A nanobody against an archaeal uL30-like protein

The starting design is a 113-residue nanobody that rests its CDR1 and CDR2 loops against a helix and the adjoining loop of its target, the large ribosomal subunit protein uL30-like ferredoxin-like fold domain-containing protein from the DPANN group.

Target: MIAAVLIRGYVRARKDVIETLRRLNLKRKFNLVILEERPEIMGMLKKVQHYVTYGKISEELRKELIQKYGEQKVYRLKPPRGGFKRSIKLLRPLGELGQREEMDSLIRRMM

Starting binder: QVQLVESGGGLVQPGRSLRLSCAASGYLVKRYSTAWYRQAPGKQRELVASIYSDGSIDYADSVKGRFTISRDNGKNTVYLQMNSLKPEDTAVYYCNVRALDYWGQGTQVTVSS

Co-folded model of the target and the binder:
Amino acid sequence: MIAAVLIRGYVRARKDVIETLRRLNLKRKFNLVILEERPEIMGMLKKVQHYVTYGKISEELRKELIQKYGEQKVYRLKPPRGGFKRSIKLLRPLGELGQREEMDSLIRRMM
Amino acid sequence: QVQLVESGGGLVQPGRSLRLSCAASGYLVKRYSTAWYRQAPGKQRELVASIYSDGSIDYADSVKGRFTISRDNGKNTVYLQMNSLKPEDTAVYYCNVRALDYWGQGTQVTVSS
């Protein structure tokens, strides 16, 4: 499973990016979605990578999300405690955007 | 142990209605997403409707406006009200709890003259 979090405003994004975010149900900052790791989903995430961060999520964290919030289509998370360490305008590793190895640490700071 | 038991299927004429029930045990329908799927002969299983913990709902385009998913948290049961049935709705209908990956045995719905 892949988790994706919207972290950058997209008001001035290209129309195809905005539509892809809409298809992923990523409408507000700090929305979290849980997605299957399929080629079409990974392609959509790459298209929007300048607005989201995404990566693998553990089964333990998925269970914690369900325990805390119930199983949601979209989780409305809080801003991360302690803020972002890097720019929210640059891709990893220089910034916070795009694919990361694991999402658990970021998401736990946002619960 | 998670169990999902579908009921309410049958043979009906086009334009008629059926109500399917999914009696769940081993999880709470108010905490987990429960979905209805269907599979017609020779076709892939397709999502029909989902209901989430906060009550948000998804429908397949082919059933939107005709089918209604609902739940009764007290009975731990999810329903699918199927109105204006068409022959193309003929399928085995399954309920599923996605996060736990359990399926019912299915109930046959046949819409035919």
């Amino acid at each position: 499973m892949i988790a994706a979090v919207l972290i950058r405003g997209y008001v001035r994004a290209r129309k195809d990016v905005i539509e892809t975010l809409r298809r992923l149900n990523l409408k507000r900052k700090f929305n979290l979605v849980i997605l299957e790791e399929r080629p079409e989903i990974m392609g959509m995430l790459k298209k929007v990578q300048h607005y989201v961060t995404y990566g693998k999520i553990s089964e333990e964290l998925r269970k914690e999300l369900i325990q805390k919030y119930g199983e949601q289509k979209v989780y409305r998370l809080k801003p991360p405690r302690g803020g972002f360490k890097r720019s929210i305008k640059l891709l990893r590793p220089l910034g916070e955007l795009g694919q990361r190895e694991e999402m658990d640490s970021l998401i736990r700071r946002m619960m | 142990q998670v169990q999902l038991v579908e009921s309410g299927g049958g043979l009906v004429q086009p334009g008629r209605s059926l109500r399917l029930s999914c009696a769940a045990s081993g999880y709470l329908v108010k905490r987990y997403s429960t979905a209805w799927y269907r599979q017609a002969p020779g076709k892939q299983r397709e999502l029909v409707a989902s209901i989430y913990s906060d009550g948000s709902i998804d429908y397949a385009d082919s059933v939107k406006g005709r089918f209604t998913i609902s739940r009764d948290n007290g009975k731990n049961t999810v329903y699918l009200q199927m109105n204006s049935l068409k022959p193309e709705d003929t399928a085995v209908y399954y309920c599923n709890v996605r996060a736990l990956d359990y399926w019912g045995q299915g109930t046959q719905v046949t819409v035919s003259s």

Every structure and outcome here is computed by comparing predicted complexes, not measured. Numbering runs sequentially along each chain and follows no antibody scheme.

Binder Arg31 and Tyr32 meet the target helix around Ile66 and Gln67. The backbones of binder residues 31, 33 and 53 hydrogen-bond to target Glu71, while binder Tyr52, Asp54 and Asp58 cover target Gln72 and Lys73. Each round modifies the best design so far, called the parent.

Round 1 makes the substitutions R31Y, Y32W and A99K. Arg31 hydrogen-bonds to the backbone of target Ile66 and Gln67, Tyr32 leans on that isoleucine, and Ala99 only grazes the target. With these changes, predicted binding weakens greatly. No reliable pose emerges, so contacts cannot explain the loss.

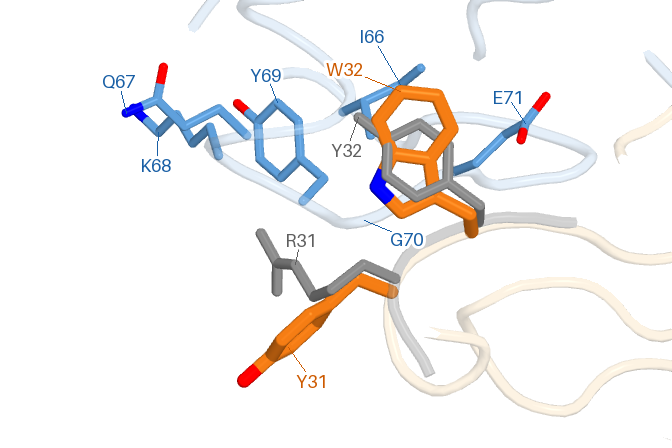
R31Y and Y32W laid onto the parent's pose near target Ile66 to Glu71, with old side chains gray, new ones orange and target residues blue. Throughout, dashed lines are the polar contacts of just the one model drawn; the text goes by what most predictions agree on, which may be fewer bonds.

Round 2 tries S33R and Y52W. Ser33 touches target Glu71, and Tyr52 lies against target Gln72 and Lys73. The variant's predicted affinity is higher than the parent's, and it becomes the new parent. Arg33 keeps the serine's contacts, Trp52 also reaches target Glu71, and binder Arg98 gains a salt bridge to target Glu36. A broader ring and a positive charge near a glutamate may both help.

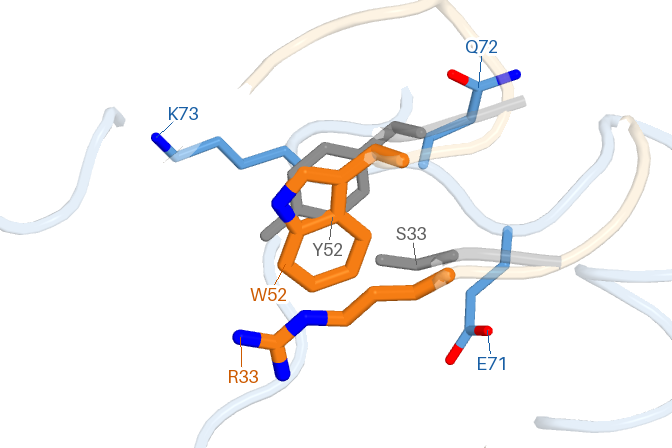
Y52W and S33R beside target Glu71, Gln72 and Lys73.

Round 3 pairs R31Y with Y32N, replacing the residues that hold target Ile66 and Gln67. Introduced into the parent, they produce a large predicted loss in binding. The binder cannot be placed with confidence, perhaps because its hold on the helix is gone.

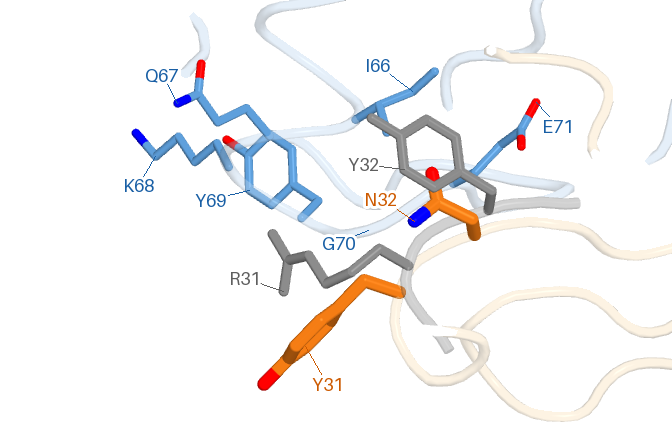
R31Y and Y32N near target Ile66 to Glu71.

Round 4 combines R31K, W52L and S53T. Arg31 bonds to the target helix, Trp52 covers target Glu71 to Lys73, and Ser53 nestles against target Gly70 and Glu71. Given these substitutions, the binder is expected to bind far worse. Its position is uncertain, and no single change can be blamed.

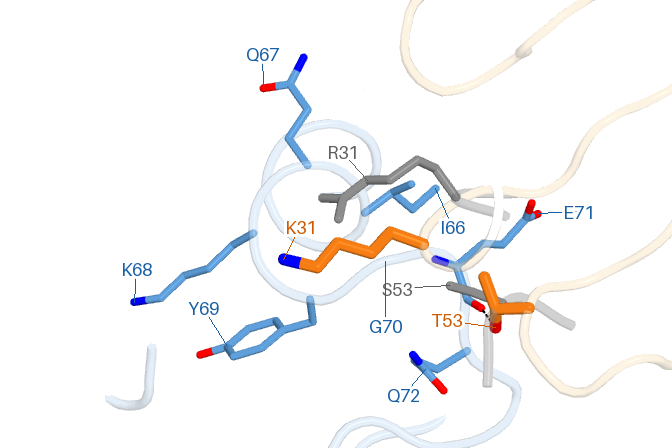
R31K and S53T near target Ile66 to Gln72.

Round 5 applies R31Y, R33S and W52F to the arginine on the target helix and two residues touching target Glu71. The mutant is predicted to be strongly affinity-reducing. The backbone bonds to target Glu71 survive, but Tyr31 makes no hydrogen bonds to the helix and Phe52 falls short of the glutamate. Either loss could matter.

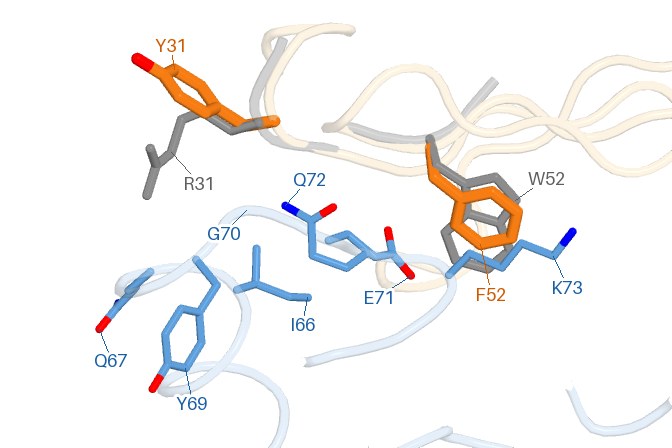
R31Y and W52F near target Ile66, Gln67 and Glu71 to Lys73.

Round 6 brings Y32F, S53N and R98P. Tyr32 touches target Ile66, Ser53 sits against target Gly70 and Glu71, and Arg98 pairs with target Glu36. With these substitutions, modelled binding weakens sharply. There is no dependable pose to inspect, though proline cannot form a salt bridge and may distort CDR3.

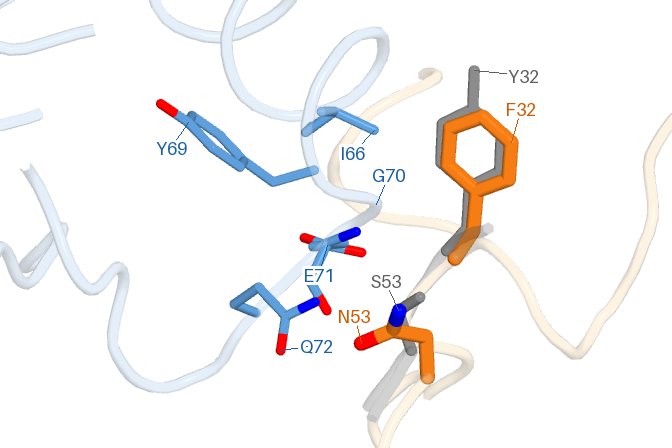
S53N and Y32F near target Ile66, Gly70 and Glu71.

Round 7 tests Y32V and W52Q, exchanging the rings that lie on target Ile66 and on target Glu71 to Lys73. The variant's computed affinity is far below the parent's. The binder shifts, Val32 moves onto target Glu71, Gln52 finds no lasting partner, and binder Arg31 loses its hydrogen bonds to the helix. New contacts elsewhere apparently do not compensate, suggesting that the rings help seat the binder.

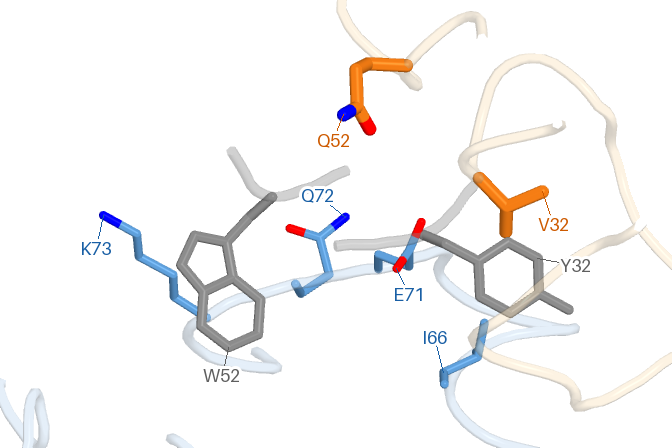
Y32V and W52Q near target Ile66 and Glu71 to Lys73.

Round 8 makes R33H, W52Y and D54Y. Arg33 and Trp52 both touch target Glu71, and Asp54 rests on target Gln72. Placed in the parent, these produce a large drop in predicted binding. His33 and Tyr54 keep their predecessors' contacts, but Tyr52 misses target Glu71 and binder Arg98 loses its salt bridge. Undoing the gains of round 2 plausibly contributes.

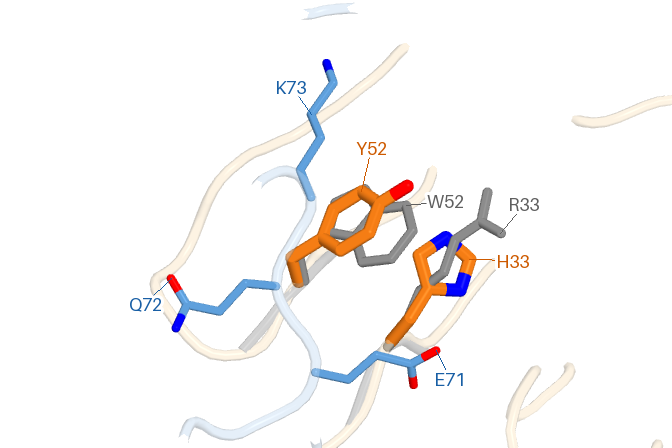
W52Y and R33H beside target Glu71, Gln72 and Lys73.

Round 9 combines R31K, T34N and D54N. Arg31 bonds to the backbone of target Ile66 and Gln67, Thr34 has no regular partner, and Asp54 touches target Gln72. If the binder receives these changes, it is predicted to bind better, and all three are carried forward. On the target helix Lys31 keeps only the Gln67 bond, Asn34 stays out of contact, and Asn54 adds a hydrogen bond to target Gln72. An amide can donate hydrogen bonds where aspartate cannot, which may explain the gain, although that substitution is not isolated.

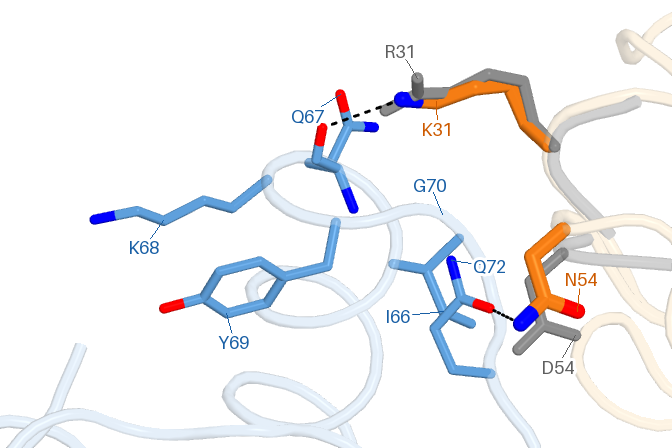
R31K and D54N near target Ile66, Gln67 and Gln72.

Round 10 tries Y32P and D58N. Tyr32 lies on target Ile66, and Asp58 forms a salt bridge with target Lys73. The prediction classes this mutant as strongly affinity-reducing. Pro32 only brushes the target and neutral Asn58 loses the lysine, so packing and charge pairing probably both suffer.

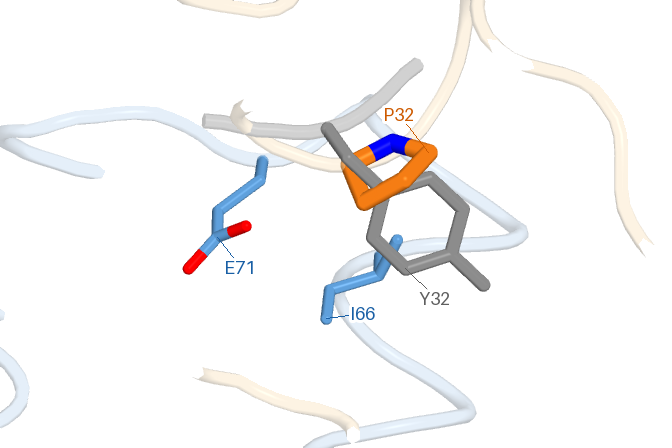
Y32P near target Ile66 and Glu71.

Round 11 applies W52L and N54T to the ring spanning target Glu71 to Lys73 and the amide bonded to target Gln72. With this pair, predicted binding falls steeply. No trustworthy pose results, but leucine may be too small to replace tryptophan's flat surface.

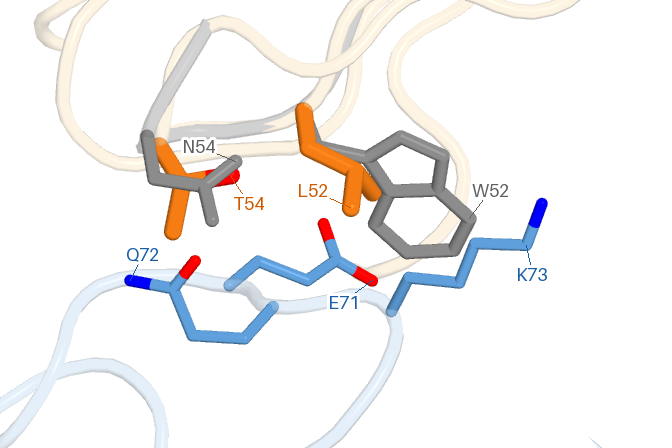
W52L and N54T laid onto the parent's pose beside target Glu71 to Lys73.

Round 12 makes S53R, N54A and D58S, at residues that between them contact target Gly70 to Lys73. The variant's modelled affinity is much lower than the parent's. Its placement is unresolved, though the new side chains at 54 and 58 could not reproduce the old hydrogen bond and salt bridge.

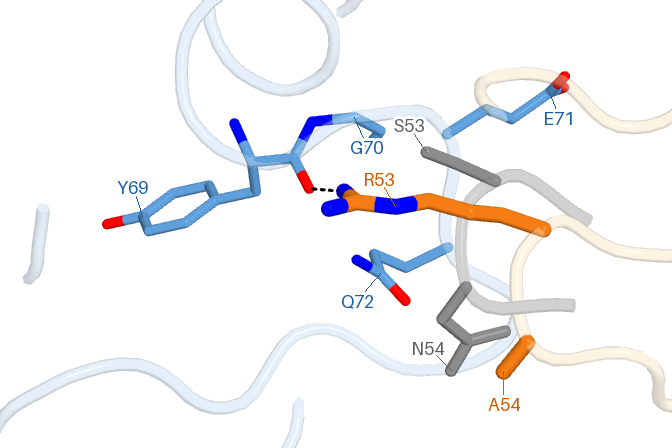
S53R and N54A beside target Tyr69 to Gln72.

Round 13 pairs Y32L with S53M, where Tyr32 meets target Ile66 and Ser53 meets target Gly70 and Glu71. Introduced into the parent, they cause a large computed loss in binding. Leu32 hardly reaches the target, Met53 extends to target Gln72, and binder Lys31 and Asn54 lose their side-chain hydrogen bonds. Bulk at 53 may push its neighbours out of place.

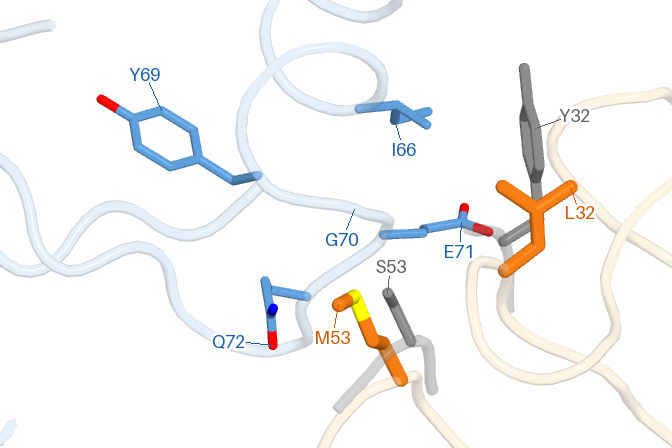
S53M and Y32L near target Ile66 and Gly70 to Gln72.

Round 14 tests S53A, I57T and R98K. Ser53 adjoins target Gly70 and Glu71, Ile57 makes no consistent contact, and Arg98 pairs with target Glu36. Given these substitutions, the binder is expected to bind better, and it becomes the parent. Ala53 and Lys98 preserve the old contacts and Thr57 stays clear, so the cause is not obvious there. Subtle reseating may help, since binder Lys31 now also lies against target Gln67, and the backbones of binder Asn54 and Ala99 bond to target Gln72 and Arg62, respectively.

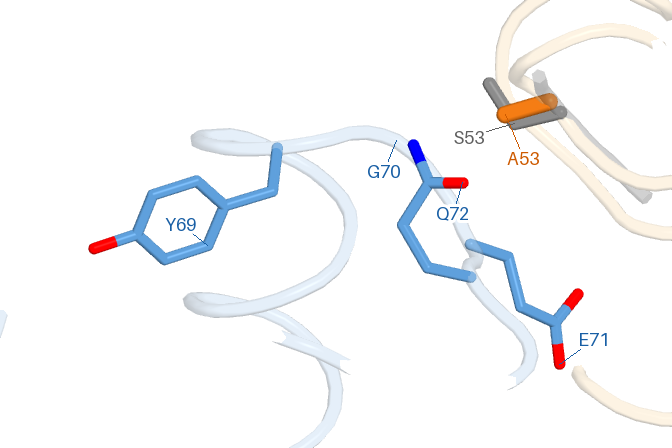
S53A beside target Tyr69 to Gln72.

Round 15 brings K31L, Y32I and A53H. Lys31 holds target Gln67, Tyr32 covers target Ile66, and Ala53 fits against target Gly70 and Glu71. This mutant is computed to be strongly affinity-reducing. Leu31 keeps only its backbone bond, Ile32 skims the surface, and His53 reaches target Gln72 while binder Asn54 lets go of it. The resemblance to Met53 again suggests crowding.

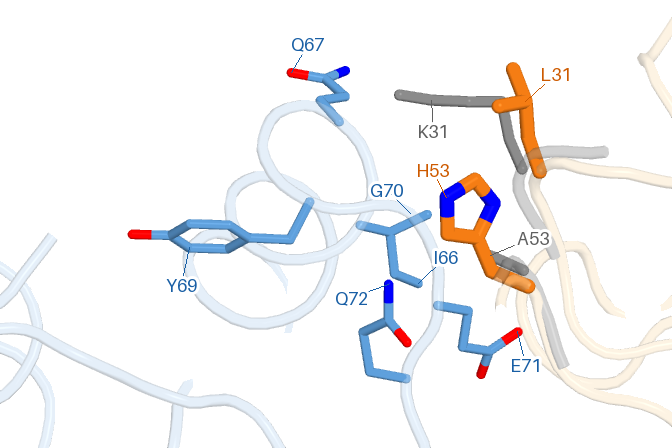
A53H and K31L near target Gln67 and Gly70 to Gln72.

Round 16 makes Y32E and A99S. Tyr32 rests on target Ile66, and the Ala99 backbone bonds to target Arg62. With these changes, predicted binding weakens. Ser99 retains that bond, whereas Glu32 gives up the packing and puts a negative charge near target Glu71, the likelier source of the loss.

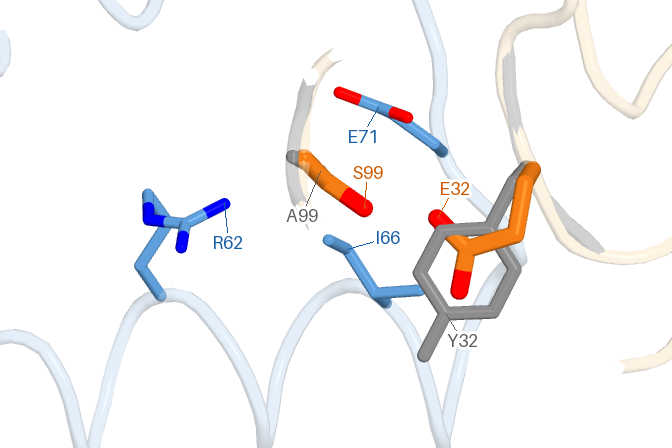
A99S and Y32E near target Arg62, Ile66 and Glu71.

Round 17 combines R33F, N54A and A99S, at residues bonded to target Glu71, Gln72 and Arg62, respectively. The variant's predicted affinity is far lower than the parent's. Phe33 keeps the contacts but not the charge, Ala54 loses its hydrogen bonds, and Ser99 switches to target Glu71. The missing amide and positive charge are both plausible causes.

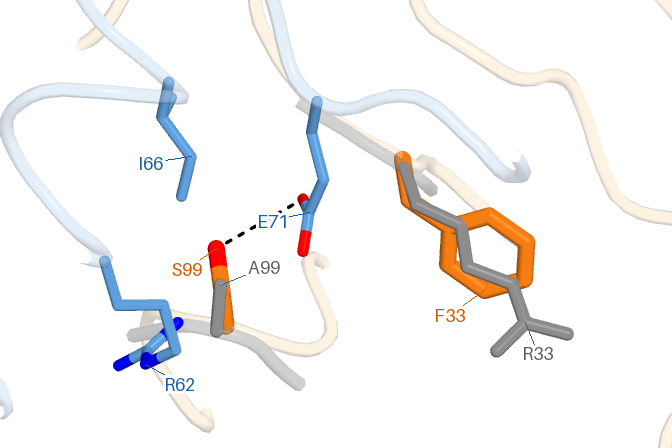
A99S and R33F near target Arg62, Ile66 and Glu71.

Round 18 tries Y32W, R33N and W52F. Tyr32 touches target Ile66, while Arg33 and Trp52 share target Glu71. Added to the parent, these produce a large predicted loss in binding. Trp32 and Asn33 maintain the old contacts, but Phe52 no longer reaches target Glu71 and binder Lys98 loses its salt bridge. As in rounds 5 and 8, replacing Arg33 and Trp52 together appears costly.

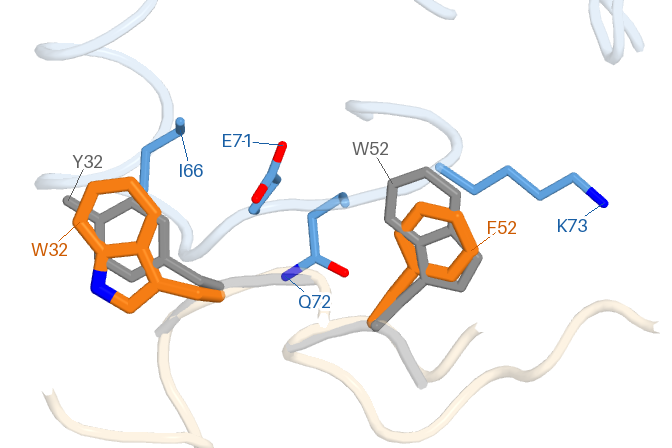
W52F and Y32W near target Ile66 and Glu71 to Lys73.

The best design overall comes from round 14 and carries R31K, S33R, T34N, Y52W, S53A, D54N, I57T and R98K. Its interface is modelled confidently, and it is predicted to bind far better than the starting design.

Final binder: QVQLVESGGGLVQPGRSLRLSCAASGYLVKKYRNAWYRQAPGKQRELVASIWANGSTDYADSVKGRFTISRDNGKNTVYLQMNSLKPEDTAVYYCNVKALDYWGQGTQVTVSS

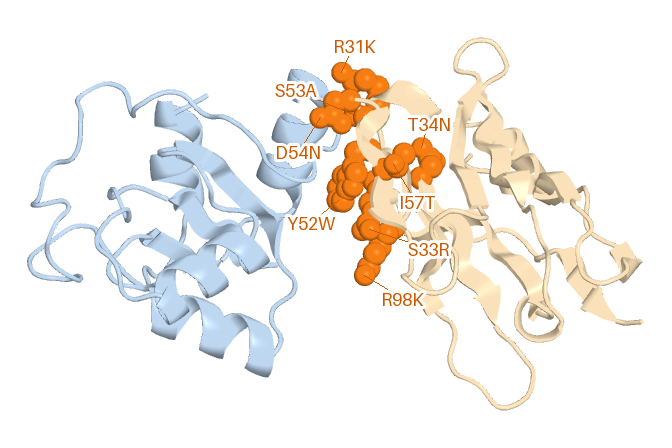
The final complex, with the target pale blue, the binder pale orange and side chains that differ from the start as orange spheres.

The predictions favor a binder that grips target Glu71 through the backbone at positions 31, 33 and 53. Along that target loop they prefer arginine at 33 together with a broad tryptophan at 52, a small residue such as alanine at 53, and asparagine at 54 to bond with target Gln72. At the target helix they favor a long, positive hydrogen-bond donor at binder position 31 and tyrosine at 32 against target Ile66. An acid at binder position 58 and a base at 98 complement target Lys73 and Glu36.

They disfavor bulk at 53, smaller side chains at 52, nonaromatic or acidic residues at 32, and removal of the charges at 31, 58 or 98. Because every round changes several residues at once, each of these preferences is an inference from combinations.